Designing an antibody Fv against a DUF4397 protein

The target is a DUF4397 domain-containing protein from Cytophagales.

Target sequence: MKKNVLALVTLLAVVSCKDSNEVKPEDLGSYLIYTSLSASKFDQVEVKLDGKTVGLLSKPYLATTQQSVPPCGSETAGVVLNISRPVGSYSLDAVATLNGKQVTKWSSSVRFEVGSCKRTRLTSDL

Starting Fv: VH: QITLKESGPTLVKPTQTLTLTCTFSGFSLSTEVGSDSWIRQPPGKALEWLALIDWQDNKANNPSLKSRLTVTKDTSKNQVVLTMTNMDPVDTATYYCARTHENTAFPYWGQGTLVTVSS VL: DIQMTQSPSSLSTSVGDRVTITCRASQGIDDFLAWYQQKPGKAPKLLIYENGAFKSGVASRFSGSGSGTDFTFTISSLQPEDVATYFCQQDGPYPVTFGQGTKLEIK

Predicted structure:
Amino acid sequence: MKKNVLALVTLLAVVSCKDSNEVKPEDLGSYLIYTSLSASKFDQVEVKLDGKTVGLLSKPYLATTQQSVPPCGSETAGVVLNISRPVGSYSLDAVATLNGKQVTKWSSSVRFEVGSCKRTRLTSDL
Amino acid sequence: QITLKESGPTLVKPTQTLTLTCTFSGFSLSTEVGSDSWIRQPPGKALEWLALIDWQDNKANNPSLKSRLTVTKDTSKNQVVLTMTNMDPVDTATYYCARTHENTAFPYWGQGTLVTVSS
Amino acid sequence: DIQMTQSPSSLSTSVGDRVTITCRASQGIDDFLAWYQQKPGKAPKLLIYENGAFKSGVASRFSGSGSGTDFTFTISSLQPEDVATYFCQQDGPYPVTFGQGTKLEIK
């Protein structure tokens, strides 16, 4: 039994014509956005970058001894947003709600740098 | 309100094992998210983080102290316990337990206990 | 491990003066930095975390600034009750590390 199929790896190289608006992955910086709010303090955090929603957080990032902060390149639905943008400063706005009411908000300016990975932890006042 | 209190011996001979207990009041270790750390401060010197145990029983130790440290949790007594082997006079310090809930800095500290290591 | 280097090691100045203490991380730590006050015989007291968020009940004369590797703690107008040792702490990756402290005295 069994002859088995050799895995045929077909690499499709797509040669594309670039227009002036296309941004290559190596020209981007990244930002991880997450919250340390207690799970009982919010139902949702809506995160906006330059006025446009880039994601929703529904649970806090819970630090562990192996990962006290989210690692670069990670993304976890509703827990860690991984946002990529060209170099530049962007307006970051976020609003936490609980039972339909705003419970807190954040406003800041964040700067993306080529090849960087930065983090913004949305925290409560202690 | 949350309080932390360190207890254990104040005088230890070189090579002995130190055991310190942190007792928590005002909340239950079995139900609250957070992490609990041991931190020491030699007289007149900087704070040094030793070890922690978190709400999922994950542990981390300061690598400079390698395998000398063990942290355990006894939720039935609401306690976290530090064991440190092979004590030496350079380990003389005030030992604190500290707690954080939101993976930020430490808002909760015990009063500290001075442990002197001498022959 | 991320080393935190604090300066100056001690500082003596007058009531009402502006106090500036710096803390440098050996590698980038975003804004994950806290500042503590410690008086003799007492545990550290958290003043500022995330390099700008205040612990509730902290006086407005205390502030933190900077990001990445270079951070500054400021007391805008020194008061007598501010005599203490001040520490920075990085609060990102493990192991947790502290600056060596700055002793602040009044002339």
């Amino acid at each position: 039994m069994k002859k088995n199929v050799l895995a045929l790896v077909t690499l499709l190289a797509v040669v594309s014509c670039k227009d002036s608006n296309e941004v290559k992955p190596e020209d981007l910086g990244s930002y991880l956005i997450y919250t340390s709010l207690s799970a009982s303090k919010f139902d949702q955090v809506e995160v906006k970058l330059d006025g446009k929603t880039v994601g929703l957080l529904s649970k806090p990032y819970l630090a562990t001894t192996q990962q006290s902060v989210p690692p670069c390149g990670s993304e976890t639905a509703g827990v860690v947003l991984n946002i990529s943008r060209p170099v530049g400063s962007y307006s970051l706005d976020a609003v936490a709600t609980l039972n339909g009411k705003q419970v807190t908000k954040w406003s800041s300016s964040v700067r993306f740098e080529v090849g960087s990975c930065k983090r913004t932890r949305l925290t409560s006042d202690l | 309100q949350i309080t932390l209190k360190e207890s254990g011996p104040t005088l230890v001979k070189p090579t002995q094992t130190l055991t310190l207990t942190c007792t928590f009041s005002g909340f239950s270790l079995s139900t609250e998210v957070g992490s609990d750390s041991w931190i020491r401060q030699p007289p007149g010197k900087a704070l040094e983080w030793l070890a922690l145990i978190d709400w999922q029983d994950n542990k981390a130790n300061n690598p400079s102290l390698k395998s000398r440290l063990t942290v355990t949790k006894d939720t039935s007594k609401n306690q976290v316990v530090l064991t440190m082997t092979n004590m030496d006079p350079v380990d003389t310090a005030t030992y604190y337990c500290a707690r954080t809930h939101e993976n930020t800095a430490f808002p909760y500290w015990g009063q500290g206990t001075l442990v002197t290591v001498s022959s | 491990d991320i080393q935190m280097t604090q300066s100056p090691s001690s500082l003596s100045t007058s009531v009402g003066d502006r106090v500036t203490i710096t803390c440098r991380a050996s590698q980038g730590i975003d804004d994950f930095l806290a500042w503590y006050q410690q008086k003799p015989g007492k545990a550290p007291k958290l003043l500022i975390y995330e390099n700008g968020a205040f612990k509730s009940g902290v006086a407005s004369r205390f502030s933190g600034s900077g990001s990445g590797t270079d951070f500054t703690f400021t007391i805008s107008s020194l008061q007598p009750e501010d005599v203490a040792t001040y520490f920075c702490q990085q609060d990102g990756p493990y192991p947790v590390t502290f600056g060596q402290g700055t002793k602040l005295e009044i002339k």

The site combines a basic strand carrying K118, R119 and R121, a short helix spanning A39 to K41, and loops that include S38, S68, V69 and T123 to L126. Target residues have no prefix, while H: and L: mark the binder's heavy and light chains, each numbered sequentially. All structures and outcomes here are computed predictions, untested by experiment. Each design mutates the current lead, which at first is the starting Fv.

Problem: The starting Fv has no reliable placement on the target, so the contacts of H:E102 in CDR-H3 are unknown. Would H:E102V be worth keeping?

Solution: No, predicted binding declines. Valine replaces a negative charge with a small nonpolar group, but the placement stays uncertain, so contacts cannot explain the decline.

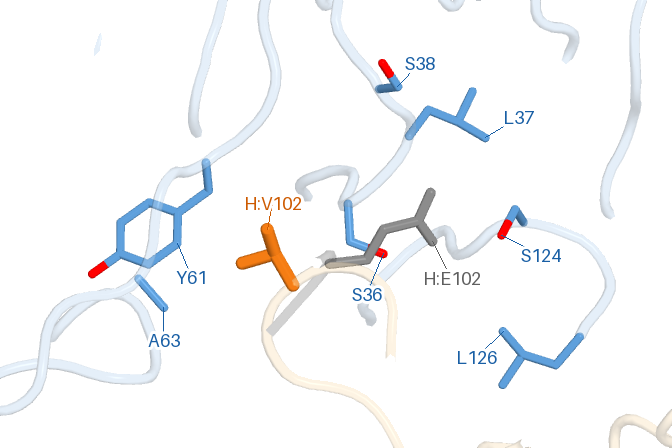
H:E102V, with the old side chain in gray, the new one in orange and target residues, including S36, L37 and S38, in blue. Each close-up shows one of several predicted models, with close polar atoms joined by dashes; only those that persist from model to model count as bonds in the text.

Problem: H:N103D adds a charge to CDR-H3, and L:Y94I removes an aromatic ring from CDR-L3. Neither original residue has known contacts. Does the pair strengthen or weaken binding?

Solution: It is predicted to weaken it. The complex remains ill defined, and neither mutation can be blamed separately.

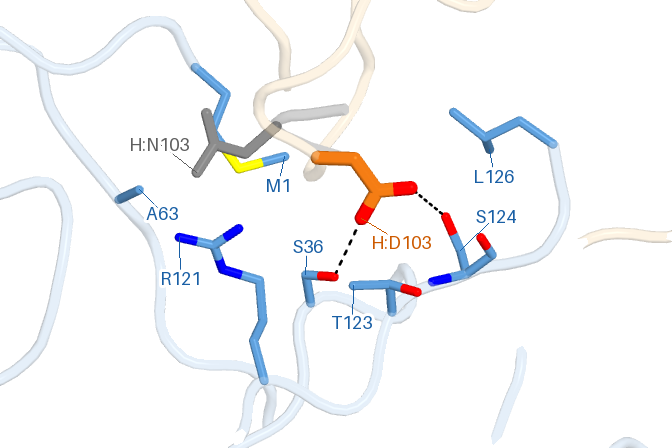
H:N103D, with target residues including R121, T123, S124 and L126.

Problem: H:T104P puts a proline into CDR-H3, while L:P93Y takes one out of CDR-L3, again at positions without known contacts. What do they do to the strength of the complex?

Solution: They are predicted to strengthen it, and this design becomes the current lead. The Fv now adopts a definite position, with L:Y93 resting against V69 and hydrogen bonding to R119, and H:P104 grazing R121. Tyrosine offers both a ring and a hydroxyl, and proline may steady CDR-H3, but their contributions cannot be separated.

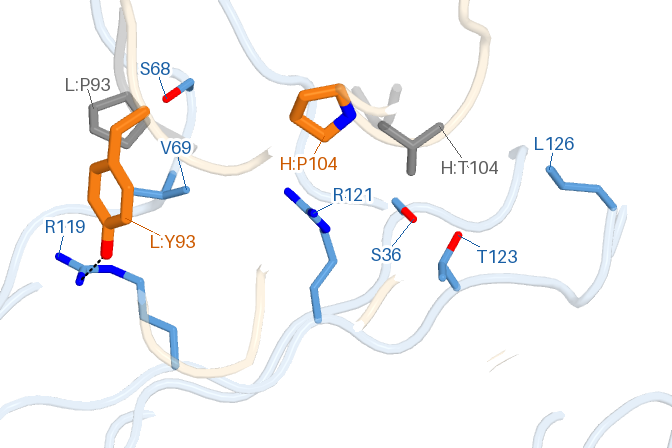
L:P93Y and H:T104P, with target residues including V69, R119 and R121.

Problem: In CDR-L1, L:D30 lies against R119, forming a salt bridge and a hydrogen bond to its backbone. L:F32 contacts V69, R119 and R121. Is there any binding benefit from L:D30F with L:F32K?

Solution: None. The pair is a large predicted liability, and the Fv loses its defined position. Removing an acid and adding a lysine beside arginines probably turns attraction into repulsion, and the ring at L:32 is gone too.

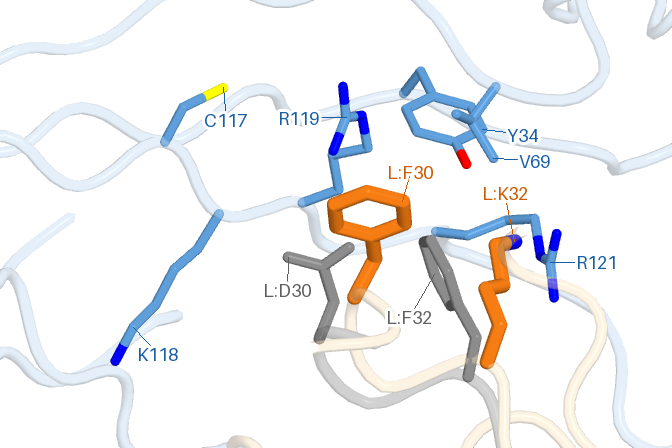
L:D30F and L:F32K overlaid on the earlier pose, with target residues including V69, R119 and R121.

Problem: Now change only the ring that meets V69, R119 and R121. What does L:F32L do to affinity?

Solution: It sharply lowers predicted affinity, leaving no dependable arrangement of the complex. Leucine is hydrophobic too, which suggests that the size and flat face of phenylalanine matter. Aromatic rings often lie favorably against arginine.

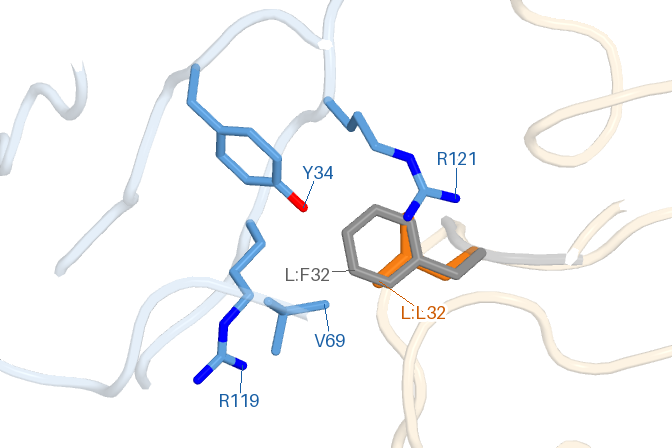
L:F32L overlaid on the earlier pose, with target residues Y34, V69, R119 and R121.

Problem: L:F32G removes that same side chain, while L:E50R replaces a CDR-L2 glutamate that forms a salt bridge with R121. Does this design lose affinity?

Solution: Yes, predicted affinity falls steeply, and the placement becomes uncertain. Glycine offers no side chain for packing, and the new arginine would likely repel R121. Either could contribute.

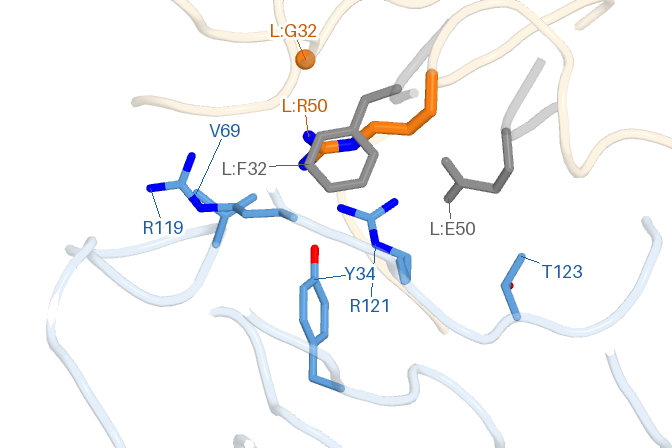
L:E50R and L:F32G, with target residues including V69, R119 and R121.

Problem: H:N103 hydrogen bonds to T123, and L:E50 pairs with R121. If H:N103H and L:E50Y were adopted, would they be worth keeping?

Solution: No, modelled binding declines, and no new contacts can be trusted. Tyrosine cannot supply glutamate's charge, and histidine may fit asparagine's place poorly, though neither is tested alone.

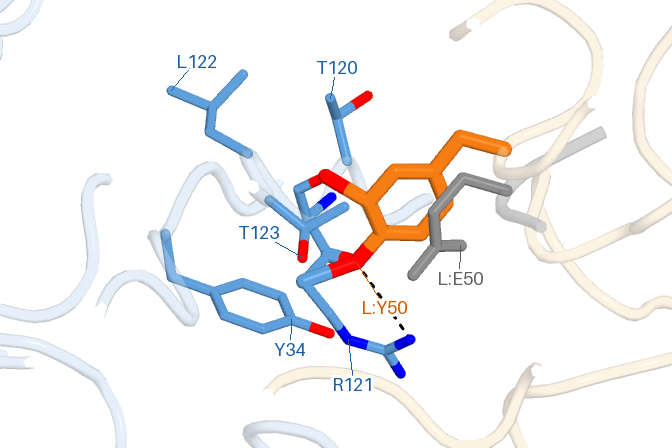
L:E50Y, with target residues including R121 and T123.

Problem: H:P107 in CDR-H3 sits against L126. Does H:P107A strengthen or weaken binding?

Solution: It is predicted to strengthen it, and the mutation joins the current lead. Alanine keeps the L126 contact. Elsewhere, H:E102 shifts its packing from S36 to S38 and K41, and L:F54 reaches D125. Releasing proline's backbone constraint may let the loop settle more comfortably.

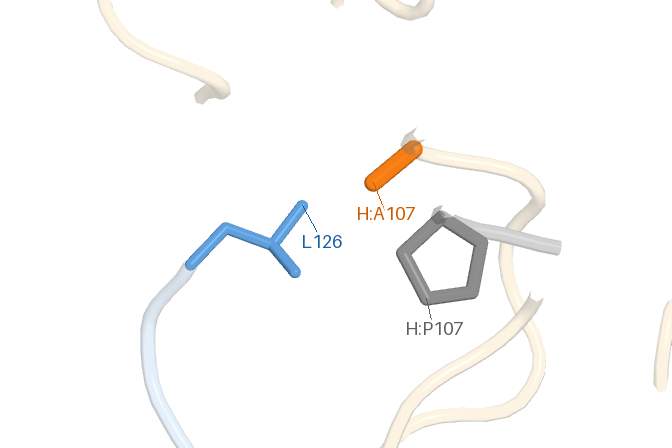
H:P107A, with target residue L126.

Problem: H:N103 now nestles against T123 and L126. What does H:N103Y do to the strength of the complex?

Solution: It weakens the modelled complex. Tyrosine touches S124 and L126, but H:E102 loses its hydrogen bond to the S38 backbone, and L:F54 leaves D125. The larger side chain probably nudges the surrounding interface out of place.

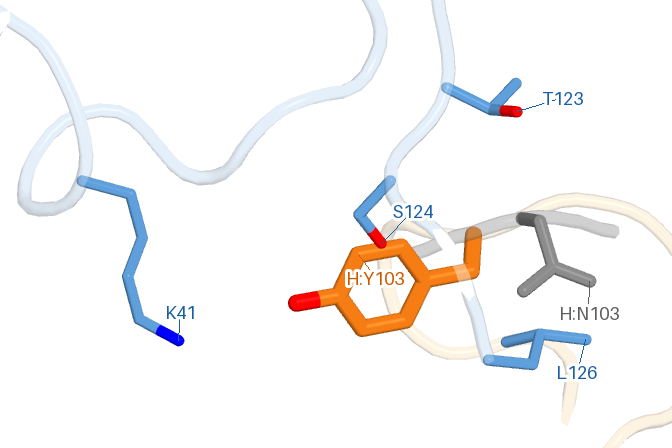
H:N103Y, with target residues K41, T123, S124 and L126.

Problem: L:F54 in CDR-L2 leans on T123 and D125. Is there any binding benefit from L:F54L?

Solution: Yes, a large predicted benefit, and the current lead takes it on. Leucine itself only brushes L126, but L:K55 now packs against that residue and L:S56 makes a backbone-to-backbone hydrogen bond with it. L:Y49 gives up a hydrogen bond to the S124 backbone. The smaller side chain plausibly makes room for the target's tail to lie along CDR-L2.

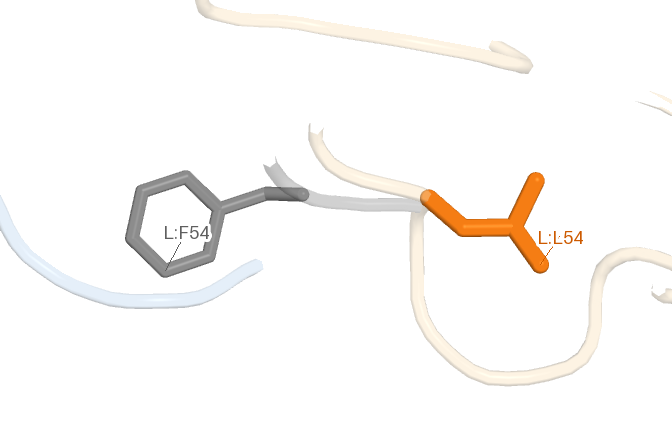
L:F54L, with the old binder overlaid on the new pose and no target residue near enough to draw.

Problem: In this lead, L:F32 still contacts V69, R119 and R121. What does L:F32V do to affinity?

Solution: It greatly lowers computed affinity, and the Fv can no longer be placed reliably. As with leucine, an aliphatic side chain apparently cannot stand in for the ring, even in an improved interface.

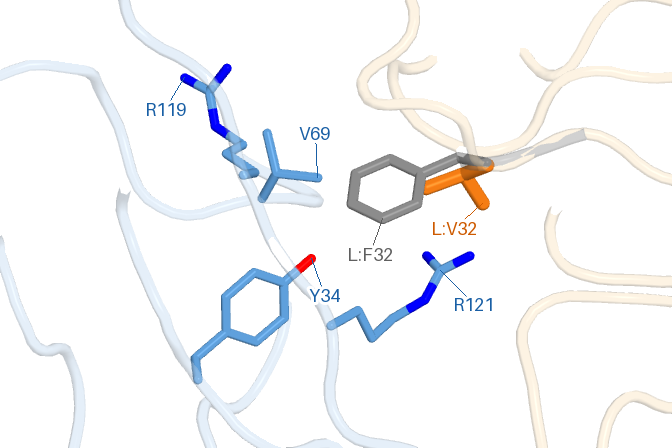
L:F32V overlaid on the earlier pose, with target residues Y34, V69, R119 and R121.

Problem: With L:F54L in place, H:N103 still rests on T123 and L126. Does H:N103Y cost affinity in this setting?

Solution: Yes, and this time the predicted loss is large. Tyrosine moves against S36, and its backbone hydrogen bonds to R121. L:Y94 gains contact with T64, but H:E102 loses its packing with K41 and S124, as does H:P104 with R121. Both tyrosine designs suggest that bulk here displaces CDR-H3.

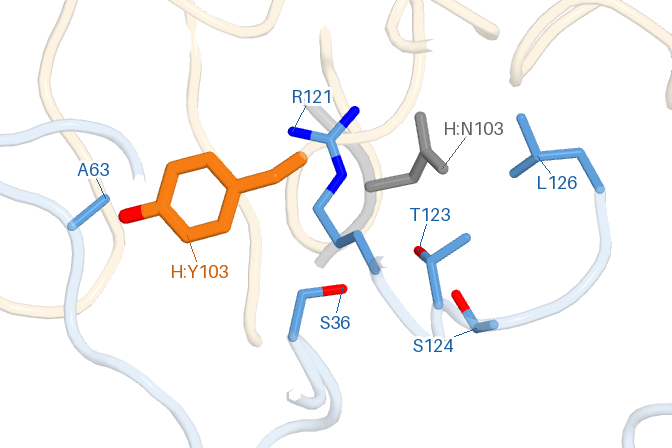
H:N103Y, with target residues including S36, R121, T123 and L126.

Problem: H:N58 in CDR-H2 hydrogen bonds to the backbone of A63. Would H:N58E be worth keeping?

Solution: Not especially. Predicted binding barely changes, so the current lead stays. Glutamate only skims T64, T65 and Q66, and H:E102 loses a hydrogen bond to S124. The bond to A63 seems to contribute little.

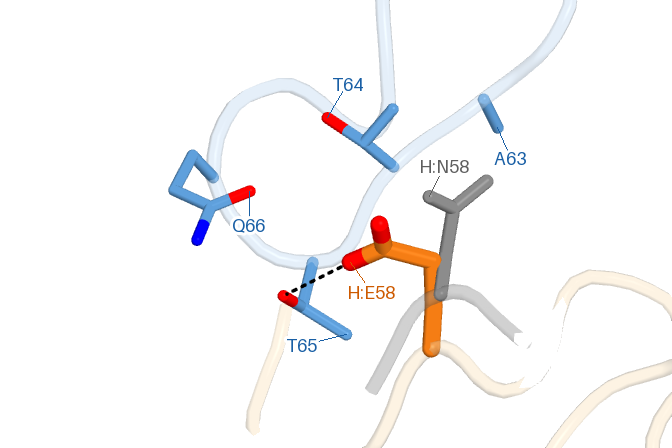
H:N58E, with target residues A63, T64, T65 and Q66.

Problem: H:V33 in CDR-H1 makes glancing contact with S38, and L:Y94 lies against S68. Does H:V33G with L:Y94N strengthen or weaken binding?

Solution: The pair is predicted to strengthen it, and both are kept. H:G33 still just reaches S38, while L:N94 stays against S68 and adds a hydrogen bond from its own backbone. H:E32 now touches S38 and bonds to the backbones of A39 and S40, although H:E102 lets go of S124. Glycine may free its neighbor to reach the start of the helix, where exposed backbone amides suit a carboxylate, but the credit belongs to the pair.

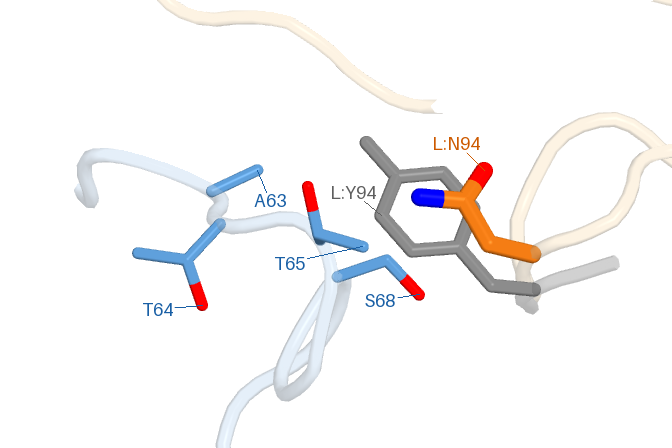
L:Y94N, with target residues A63, T64, T65 and S68.

The best design overall carries H:V33G, H:T104P, H:P107A, L:F54L, L:P93Y and L:Y94N. It has a confidently modelled interface and is predicted to bind far better than the start.

Final Fv: VH: QITLKESGPTLVKPTQTLTLTCTFSGFSLSTEGGSDSWIRQPPGKALEWLALIDWQDNKANNPSLKSRLTVTKDTSKNQVVLTMTNMDPVDTATYYCARTHENPAFAYWGQGTLVTVSS VL: DIQMTQSPSSLSTSVGDRVTITCRASQGIDDFLAWYQQKPGKAPKLLIYENGALKSGVASRFSGSGSGTDFTFTISSLQPEDVATYFCQQDGYNPVTFGQGTKLEIK

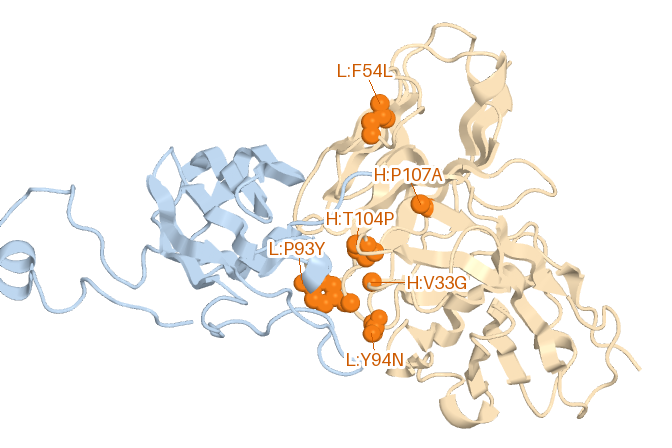
The whole final complex, with the target in pale blue, the binder in pale orange and side chains that differ from the start as orange spheres.

Against the target's basic strand, the predictions favor acids and aromatic rings. L:E50 and L:D91 form salt bridges with R121, L:D30 meets K118 and R119, L:F32 lies against both arginines, and L:Y93 spans V69 and R119. The evidence is clearest for the ring at L:32, since these acids are never mutated alone. Around the short helix, the favored design uses glutamates, with H:E32 bonding to A39 and S40, and H:E102 bonding to S38 and pairing with K41.

Along the target's tail, the predictions favor modest side chains: asparagine at H:103, alanine at H:107 and leucine at L:54, with L:Y49, L:K55 and L:S56 also holding L126. They argue against aliphatic replacements at L:32 and bulky rings at H:103 or L:54 and, less directly, against positive charges facing R119 and R121.